# Designing a nanobody against an archaeal 8-oxo-dGTP diphosphatase

The target is an 8-oxo-dGTP diphosphatase from Archaea. The binding site spans several strands, a helix and nearby loops, mixing aromatic side chains with charged ones.

Target sequence: MEEYPVLVAAAIIVSGGKVLVSRKHEDSRFGPGKWEFPGGKVDFGEHPEASVRRELNEELGIDVETGPLYEILSHVYEIGGEKRHVVILFYLCRIVDGTPSSLESQEFAWVDRTELGSLSFVEGDLPIVDMLQNDSGVWSIRGQDRKI

Starting nanobody: QVQLVESGGGSVQAGGSLRLSCAASGRTSSILSIAWFRQAPGKERENVAVIFWETGKTYYAESVKGRFTISRDNAKNTVYLQMNSLKPEDTAVYYCAARSLNGPPYYDPDDYAYWGQGTQVTVSS

In silico complex, binder last:
Amino acid sequence: MEEYPVLVAAAIIVSGGKVLVSRKHEDSRFGPGKWEFPGGKVDFGEHPEASVRRELNEELGIDVETGPLYEILSHVYEIGGEKRHVVILFYLCRIVDGTPSSLESQEFAWVDRTELGSLSFVEGDLPIVDMLQNDSGVWSIRGQDRKI
Amino acid sequence: QVQLVESGGGSVQAGGSLRLSCAASGRTSSILSIAWFRQAPGKERENVAVIFWETGKTYYAESVKGRFTISRDNAKNTVYLQMNSLKPEDTAVYYCAARSLNGPPYYDPDDYAYWGQGTQVTVSS
């Protein structure tokens, strides 16, 4: 049993009315094959904004600029009697270089506001999915420019 | 990388039914969703129905709600469009199209990376 939460930083990237989402590997401990927002664990000594930039580069081959913190979520996962408490920092982000590619075999997709409900998200991200579905303003935020 | 083949088109009188099939092959694990589009003479291609591969969630154009049903046979990588209560206005070439994972943020028809050749549906009055 871990005594401390795991800190995760994740990116919300909206471009042309669509948000970037990624799918967990089938062999993941928590939520295998489920969708989530791209990101990962904050390393020791690392600022969460640096963590999200590093993870997006490693996983998807993109460089992002971090904007404001959108929301903080807390969730306890349980698999086979093992519990994992995660605290997730969701940053609004913008792609500043590169085009997403599946570099770690993690699948991804761009989905619009109405399509979020058509994917099976990890339980811990369901509140952020709900917030995004009800936040008209976030979908008009300037994101990845199509004319790059 | 994904091939789509439509079948099941034909001629029918108004009020009749047809069932279209869209067989997917190739890298079908990369499919996010399958849609049916149609294009009537002199008109732009329009979305008719969508089914998401993972969840089976469906969406329909208002003009076909209650009359058309999109479905998937999980075992055969085949998507169906059951068209009931057909009207002359439904006359068009019907296309199936696949939206893939790991692609760019597509828009409208550009959301779909792979297209079939189309199948004609003709509804006579």
């Amino acid at each position: 049993m871990e005594e401390y939460p795991v800190l995760v930083a994740a990116a919300i990237i909206v471009s042309g009315g669509k948000v970037l989402v990624s799918r967990k590997h089938e062999d993941s401990r928590f939520g295998p094959g489920k969708w989530e927002f791209p990101g990962g664990k904050v390393d020791f000594g690392e600022h969460p904004e640096a963590s999200v930039r590093r993870e997006l580069n490693e996983e998807l081959g993109i460089d992002v600029e971090t904007g404001p913190l959108y929301e903080i979520l807390s969730h306890v996962y349980e698999i086979g009697g093992e519990k994992r408490h995660v605290v997730i920092l969701f940053y609004l982000c913008r792609i500043v270089d590169g085009t997403p590619s599946s570099l770690e075999s993690q699948e991804f997709a761009w989905v619009d506001r109405t399509e979020l409900g058509s994917l099976s998200f990890v339980e811990g991200d369901l509140p952020i999915v709900d917030m995004l579905q009800n936040d008209s303003g976030v979908w008009s935020i300037r994101g990845q420019d199509r004319k790059i | 990388q994904v091939q789509l083949v439509e079948s099941g088109g034909g001629s029918v009188q108004a009020g009749g039914s047809l069932r279209l099939s869209c067989a997917a092959s190739g890298r079908t694990s990369s499919i996010l969703s399958i849609a049916w589009f149609r294009q009537a003479p002199g008109k732009e291609r329009e979305n008719v129905a969508v089914i998401f591969w993972e969840t089976g969630k469906t969406y329909y154009a208002e003009s076909v709600k209650g009359r058309f049903t999109i479905s998937r046979d999980n075992a055969k990588n085949t998507v169906y469009l059951q068209m009931n209560s057909l009207k002359p206005e439904d006359t068009a070439v019907y296309y199936c199209a696949a939206r893939s994972l790991n692609g760019p943020p597509y828009y409208d028809p550009d959301d779909y990376a792979y297209w079939g050749q189309g199948t004609q549906v003709t509804v006579s009055s």

All structures and binding outcomes here come from computation, and none is measured. Numbering is sequential along each chain and follows no antibody scheme.

The nanobody's CDR2 loop lies against the target's helix at T114, E115 and S118, while CDR3 meets the stretch from E107 to W110 and reaches K18. Each round edits the parent, meaning the best design so far.

## The helix and the neighbouring strand

Q: What does F to H at position 52, in CDR2, do?

A: Predicted binding is weaker. The parent's F52 rests against the target's E115 and S118, whereas the H52 design cannot be placed reliably. Histidine keeps a ring but is smaller and more polar, so it may cover this patch less well.

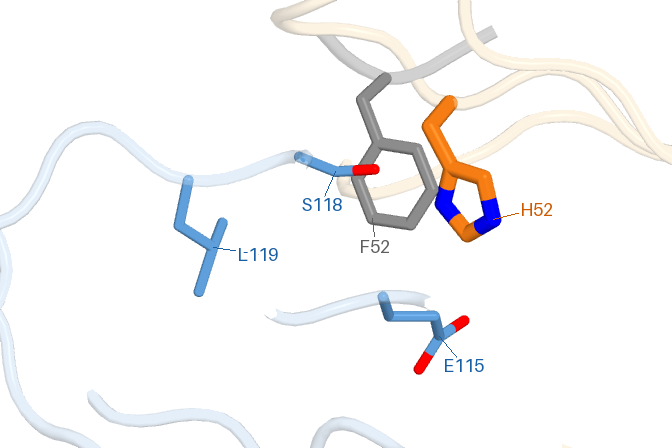
F to H at position 52, with the old side chain gray, the new one orange and target residues E115, S118 and L119 blue. Each close-up shows one of several predicted models, with close polar atoms joined by dashes; the text counts only contacts that most of the models share.

Q: How about R to Y at position 99 together with N to F at position 102, both in CDR3?

A: The pair makes predicted binding much weaker. R99, although close to the target's like-charged K18, forms a salt bridge with its E115 and a hydrogen bond to its W110 backbone. N102's side chain bonds to the backbone of target F108. Tyrosine has no positive charge and phenylalanine no amide, so either edit could be responsible, and no dependable pose emerges.

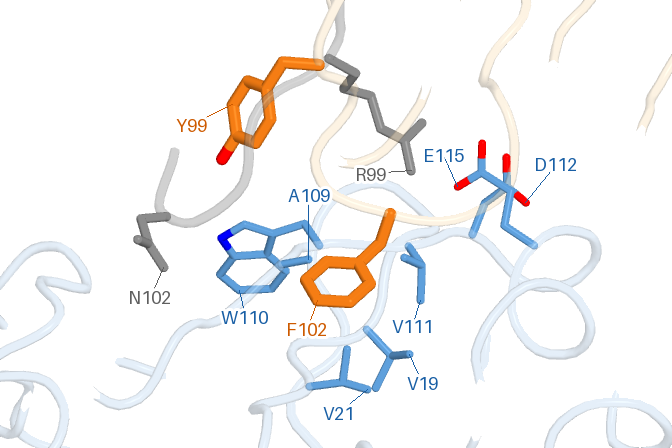
R to Y at position 99 and N to F at position 102, laid onto the parent's pose near target A109, W110 and E115.

Q: What follows from F to A at position 52?

A: Predicted binding is far weaker. The model no longer settles on a placement. A methyl group probably cannot fill the space that the ring occupies against the target's E115 and S118.

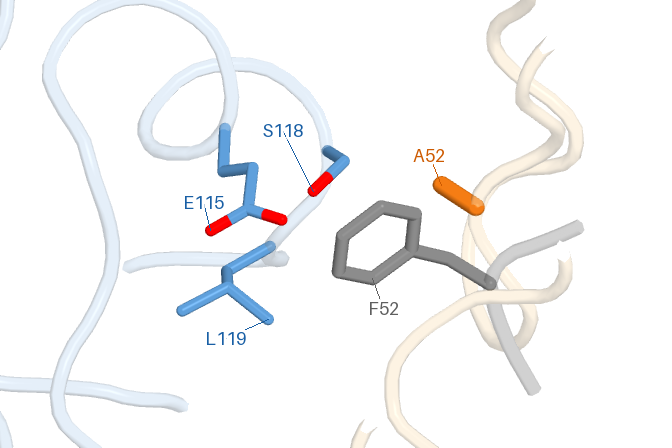
F to A at position 52, beside target E115, S118 and L119.

Q: Suppose a round combines N to Y at position 102 with P to L at position 105?

A: The result is much weaker predicted binding, and the starting design remains the parent. There, N102 lies against target E107 and F108, and P105 against W110. With the variant's pose uncertain, this round cannot separate the effect of losing the amide from that of replacing a rigid proline.

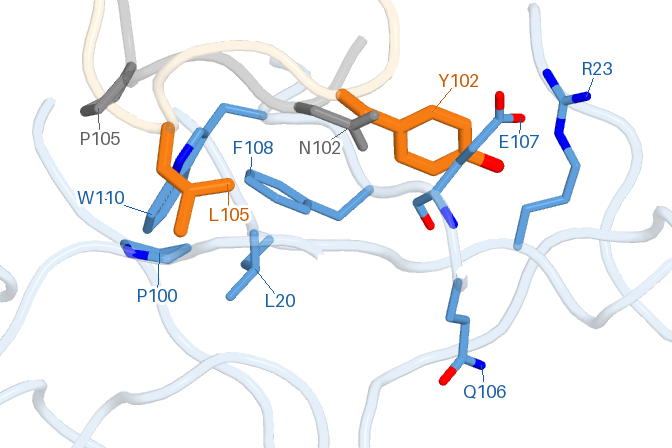
N to Y at position 102 and P to L at position 105, overlaid on the parent's pose near target E107, F108 and W110.

## CDR3 around the target's K18 and W110

Q: What happens with Y to G at position 106?

A: Predicted binding is stronger, and this design becomes the parent. Tyrosine only grazes the target's K18, while glycine hydrogen-bonds to it through the backbone. Glycine allows backbone angles that other residues resist, which may let the loop turn toward the lysine.

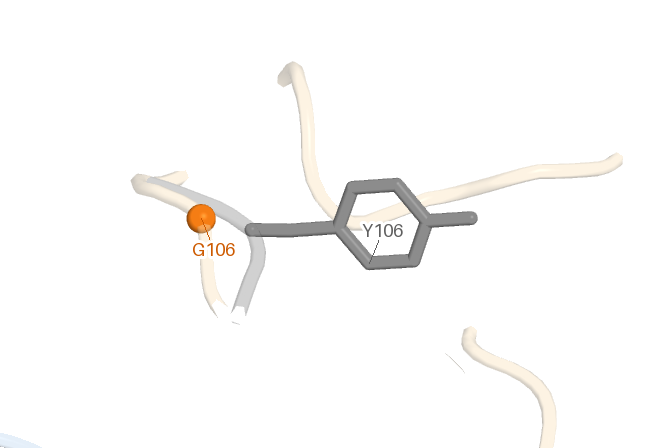
Y to G at position 106, with no target residue close enough to draw.

Q: And G to Q at position 106?

A: This weakens predicted binding, so glycine stays. The backbone bond to target K18 can no longer be confirmed, because the pose is uncertain. Glutamine offers hydrogen-bonding groups of its own, but they apparently do not make up for glycine's freedom or small size.

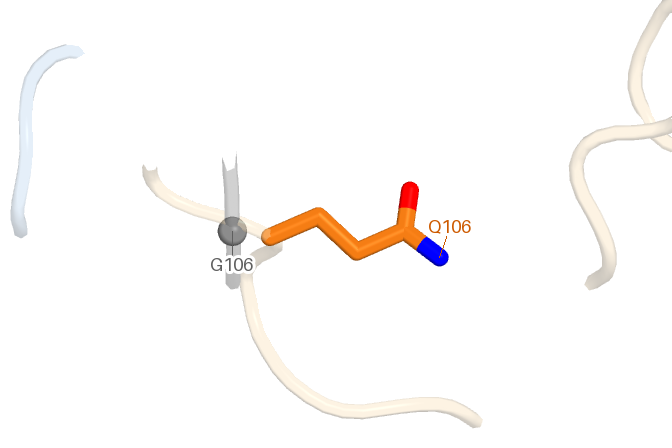
G to Q at position 106, with no target residue in drawing range.

Q: Next door, what does Y to S at position 107 bring?

A: It brings stronger predicted binding, and S107 joins G106 in the parent. Tyrosine just brushes the target's G16, and serine makes no lasting contact, so the contacts do not explain the gain. A large aromatic residue near an interface is not necessarily contributing to it.

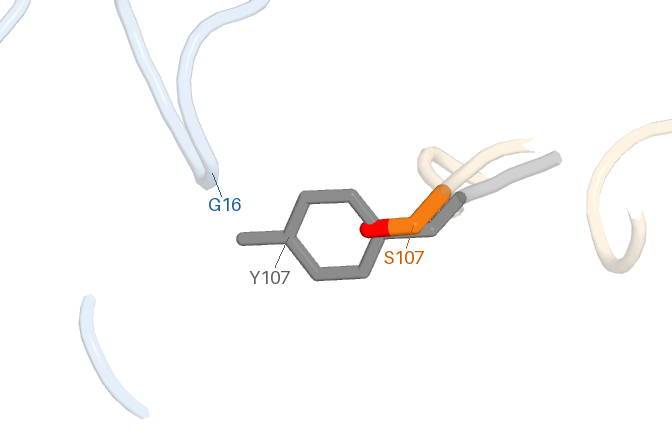
Y to S at position 107, near target G16.

Q: What about L to V at position 101 with P to L at position 105?

A: Predicted binding is stronger, and both edits carry forward. V101 keeps leucine's contacts with target W35 and E107. L105 retains proline's contact with W110 and also reaches S15 and K18. That broader packing is a plausible source of the gain, but neither edit is tested alone, so the credit belongs to the pair.

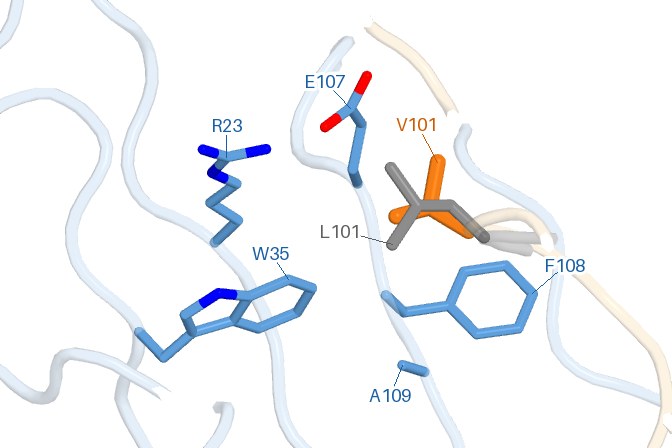
L to V at position 101, among target R23, W35, E107, F108 and A109.

## The rim of the interface and CDR1

Q: What is the effect of S to E at position 100, in CDR3?

A: Predicted binding is about the same, and the parent keeps serine. Neither residue holds a steady contact with the target, so the added negative charge seems to find no partner.

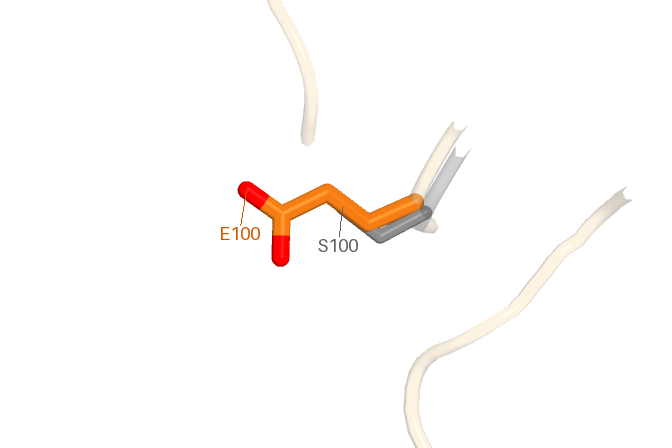
S to E at position 100, with no target residue near enough to show.

Q: And S to A at position 33, in CDR1?

A: There is little change in predicted binding, so the parent stands. Neither serine nor alanine engages the target consistently. Elsewhere, the binder's R99 regains a hydrogen bond to the target's W110 backbone, seen in the starting design, without evident benefit.

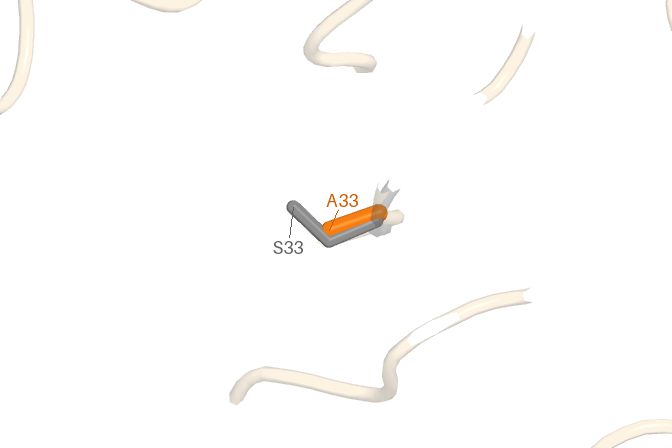
S to A at position 33, with no target residue close enough to appear.

Q: How does L to F at position 32 fare?

A: Predicted binding becomes much weaker. Leucine lightly touches target W35, A109, V111 and L119, and phenylalanine presses against them more fully. However, the binder's F52 loses the contact with L119 that it has in the parent. The larger ring may crowd CDR2, so that closer packing at one position costs packing at another.

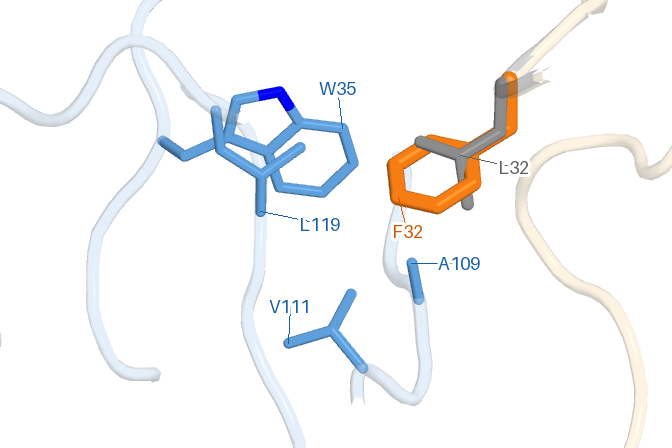
L to F at position 32, facing target W35, A109, V111 and L119.

## The helix contact and the CDR3 turn

Q: Back in CDR2, what comes of F to Q at position 52?

A: Far weaker predicted binding follows, with no trustworthy pose. The parent's F52 covers target E115, S118 and L119, and a flexible, polar glutamine is probably a poor substitute. Together with histidine and alanine, it suggests that this patch prefers a broad, nonpolar face.

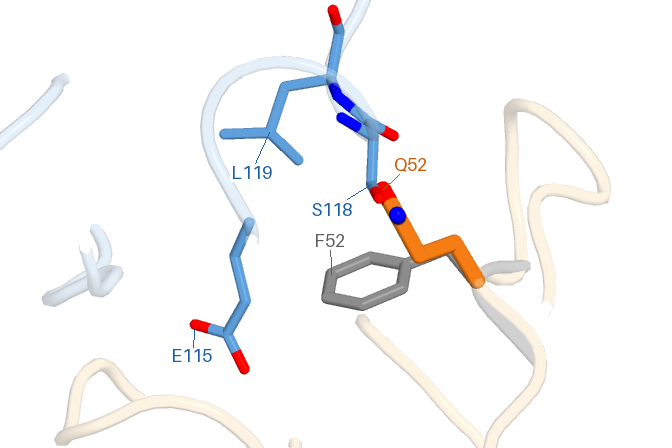
F to Q at position 52, set on the parent's pose beside target E115, S118 and L119.

Q: What if the edit is G to W at position 106, in CDR3?

A: Predicted binding is much weaker. Glycine's backbone bonds to target K18, while the tryptophan design has no reliable placement. Tyrosine, glutamine and tryptophan all fare worse than glycine here, consistent with a turn that needs flexibility or has little room.

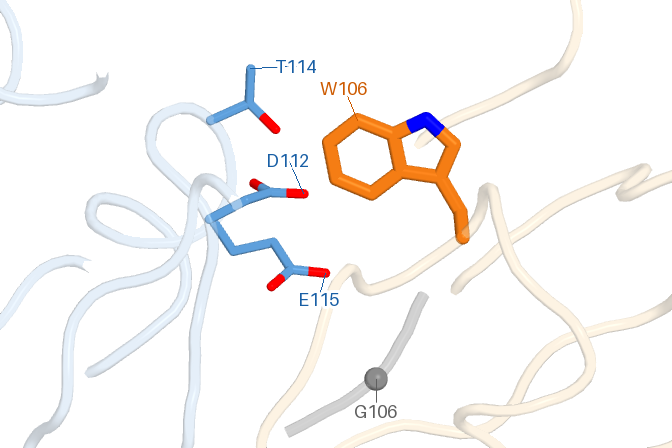
G to W at position 106, superimposed on the parent's pose near target D112, T114 and E115.

Q: What does G to T at position 103 do?

A: It gives weaker predicted binding. Both residues only skim target F108 and W110, and the binder's R99 even recovers its bond to the W110 backbone, so the contacts leave the loss unexplained. A branched threonine might strain a loop shape that glycine adopts easily.

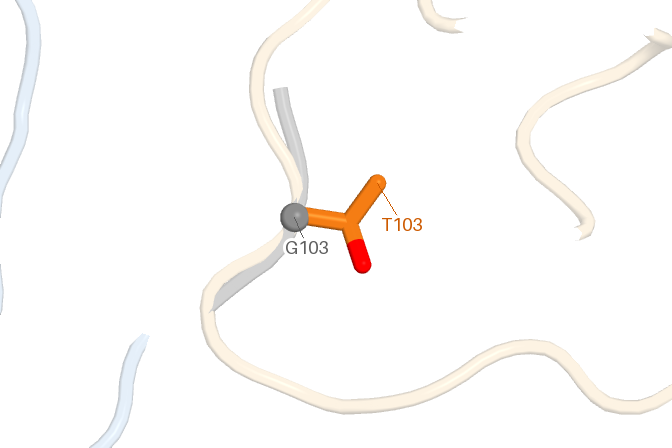
G to T at position 103, with no target residue within drawing distance.

## The strand backbone at the target's F108

Q: What happens with N to Q at position 102?

A: Predicted binding is far weaker. Glutamine still lies against target F108 and keeps the backbone-to-backbone hydrogen bond, but the side-chain bond to that backbone disappears. The binder's L105 also loses target S15, K18 and W110, while its P104 picks up target S105. One extra methylene appears to misplace the amide and shift the loop.

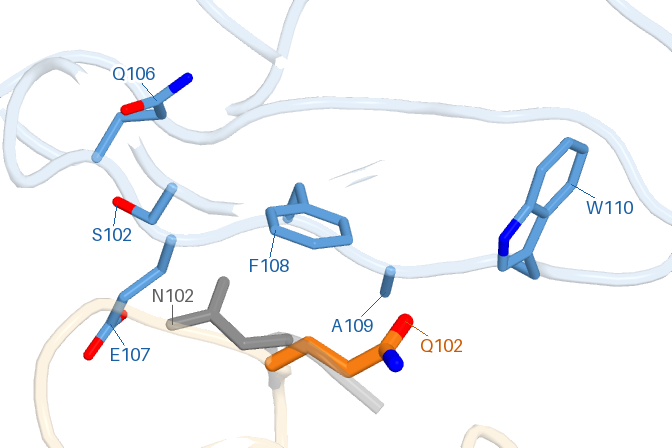
N to Q at position 102, alongside target E107, F108 and W110.

Q: And N to H at position 102?

A: Histidine makes predicted binding much weaker too, and leaves the pose unresolved. Its ring can donate and accept hydrogen bonds, but probably not in the geometry that asparagine presents to the target's F108 backbone.

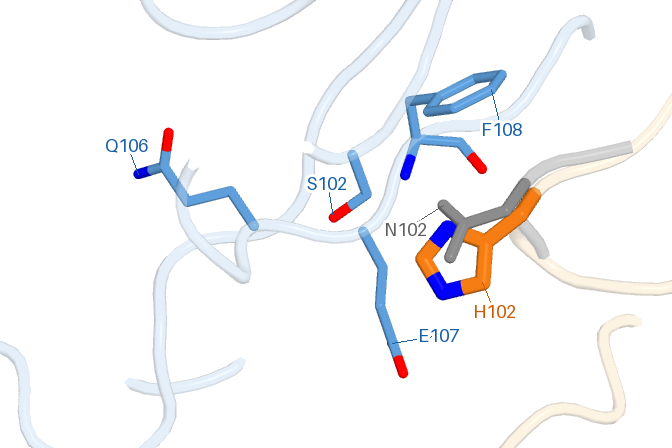
N to H at position 102, placed on the parent's pose near target S102, Q106, E107 and F108.

Q: What if N to H at position 102 comes with L to T at position 105?

A: Predicted binding is again much weaker than the parent's, without a dependable pose. The edits replace both the amide that bonds to target F108 and the leucine that covers S15, K18 and W110. Histidine alone already causes a large loss, so threonine's share is unknown.

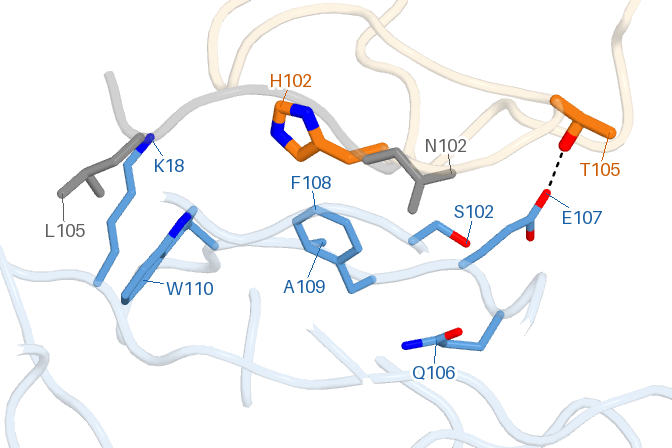
N to H at position 102 and L to T at position 105, near target K18, F108 and W110.

## The whole interface

The best design carries L to V at position 101, P to L at position 105, Y to G at position 106 and Y to S at position 107. Its predicted binding is much stronger than the starting design's, and its interface is modelled with moderate confidence.

Final nanobody: QVQLVESGGGSVQAGGSLRLSCAASGRTSSILSIAWFRQAPGKERENVAVIFWETGKTYYAESVKGRFTISRDNAKNTVYLQMNSLKPEDTAVYYCAARSVNGPLGSDPDDYAYWGQGTQVTVSS

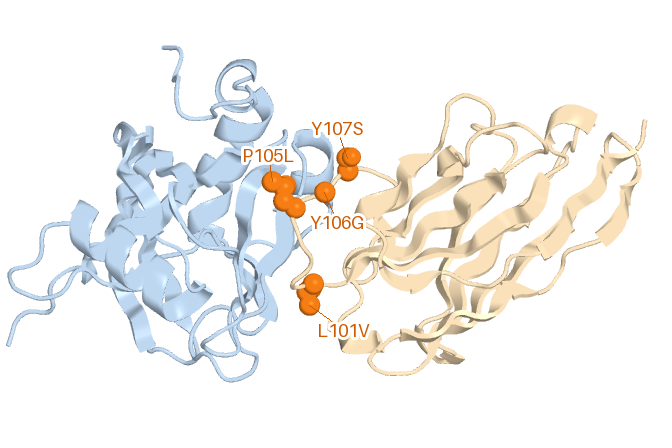
The final complex, with the target pale blue, the binder pale orange and side chains that differ from the start as orange spheres.

The predictions favor two anchors on the binder: a nonpolar aromatic ring at position 52 against the target's helix, and asparagine's short amide at position 102 against the target's F108 backbone. Around these, they favor glycine at 103 and 106, a small serine at 107, and the aliphatic pair V101 and L105 against target W35 and W110.

Polar contacts complete the modelled interface. The binder's E54 pairs with target R23 and bonds to W35, its T55 and Y59 bond to the helix, and its R99 and D111 form salt bridges with target E115 and K18, respectively. No round isolates their contributions.

Edits at 33 and 100 make little difference. The predictions argue against smaller or more polar residues at 52, longer or ring-bearing ones at 102, larger replacements for the two CDR3 glycines, and extra bulk at 32 that may compete with F52 for the target's L119.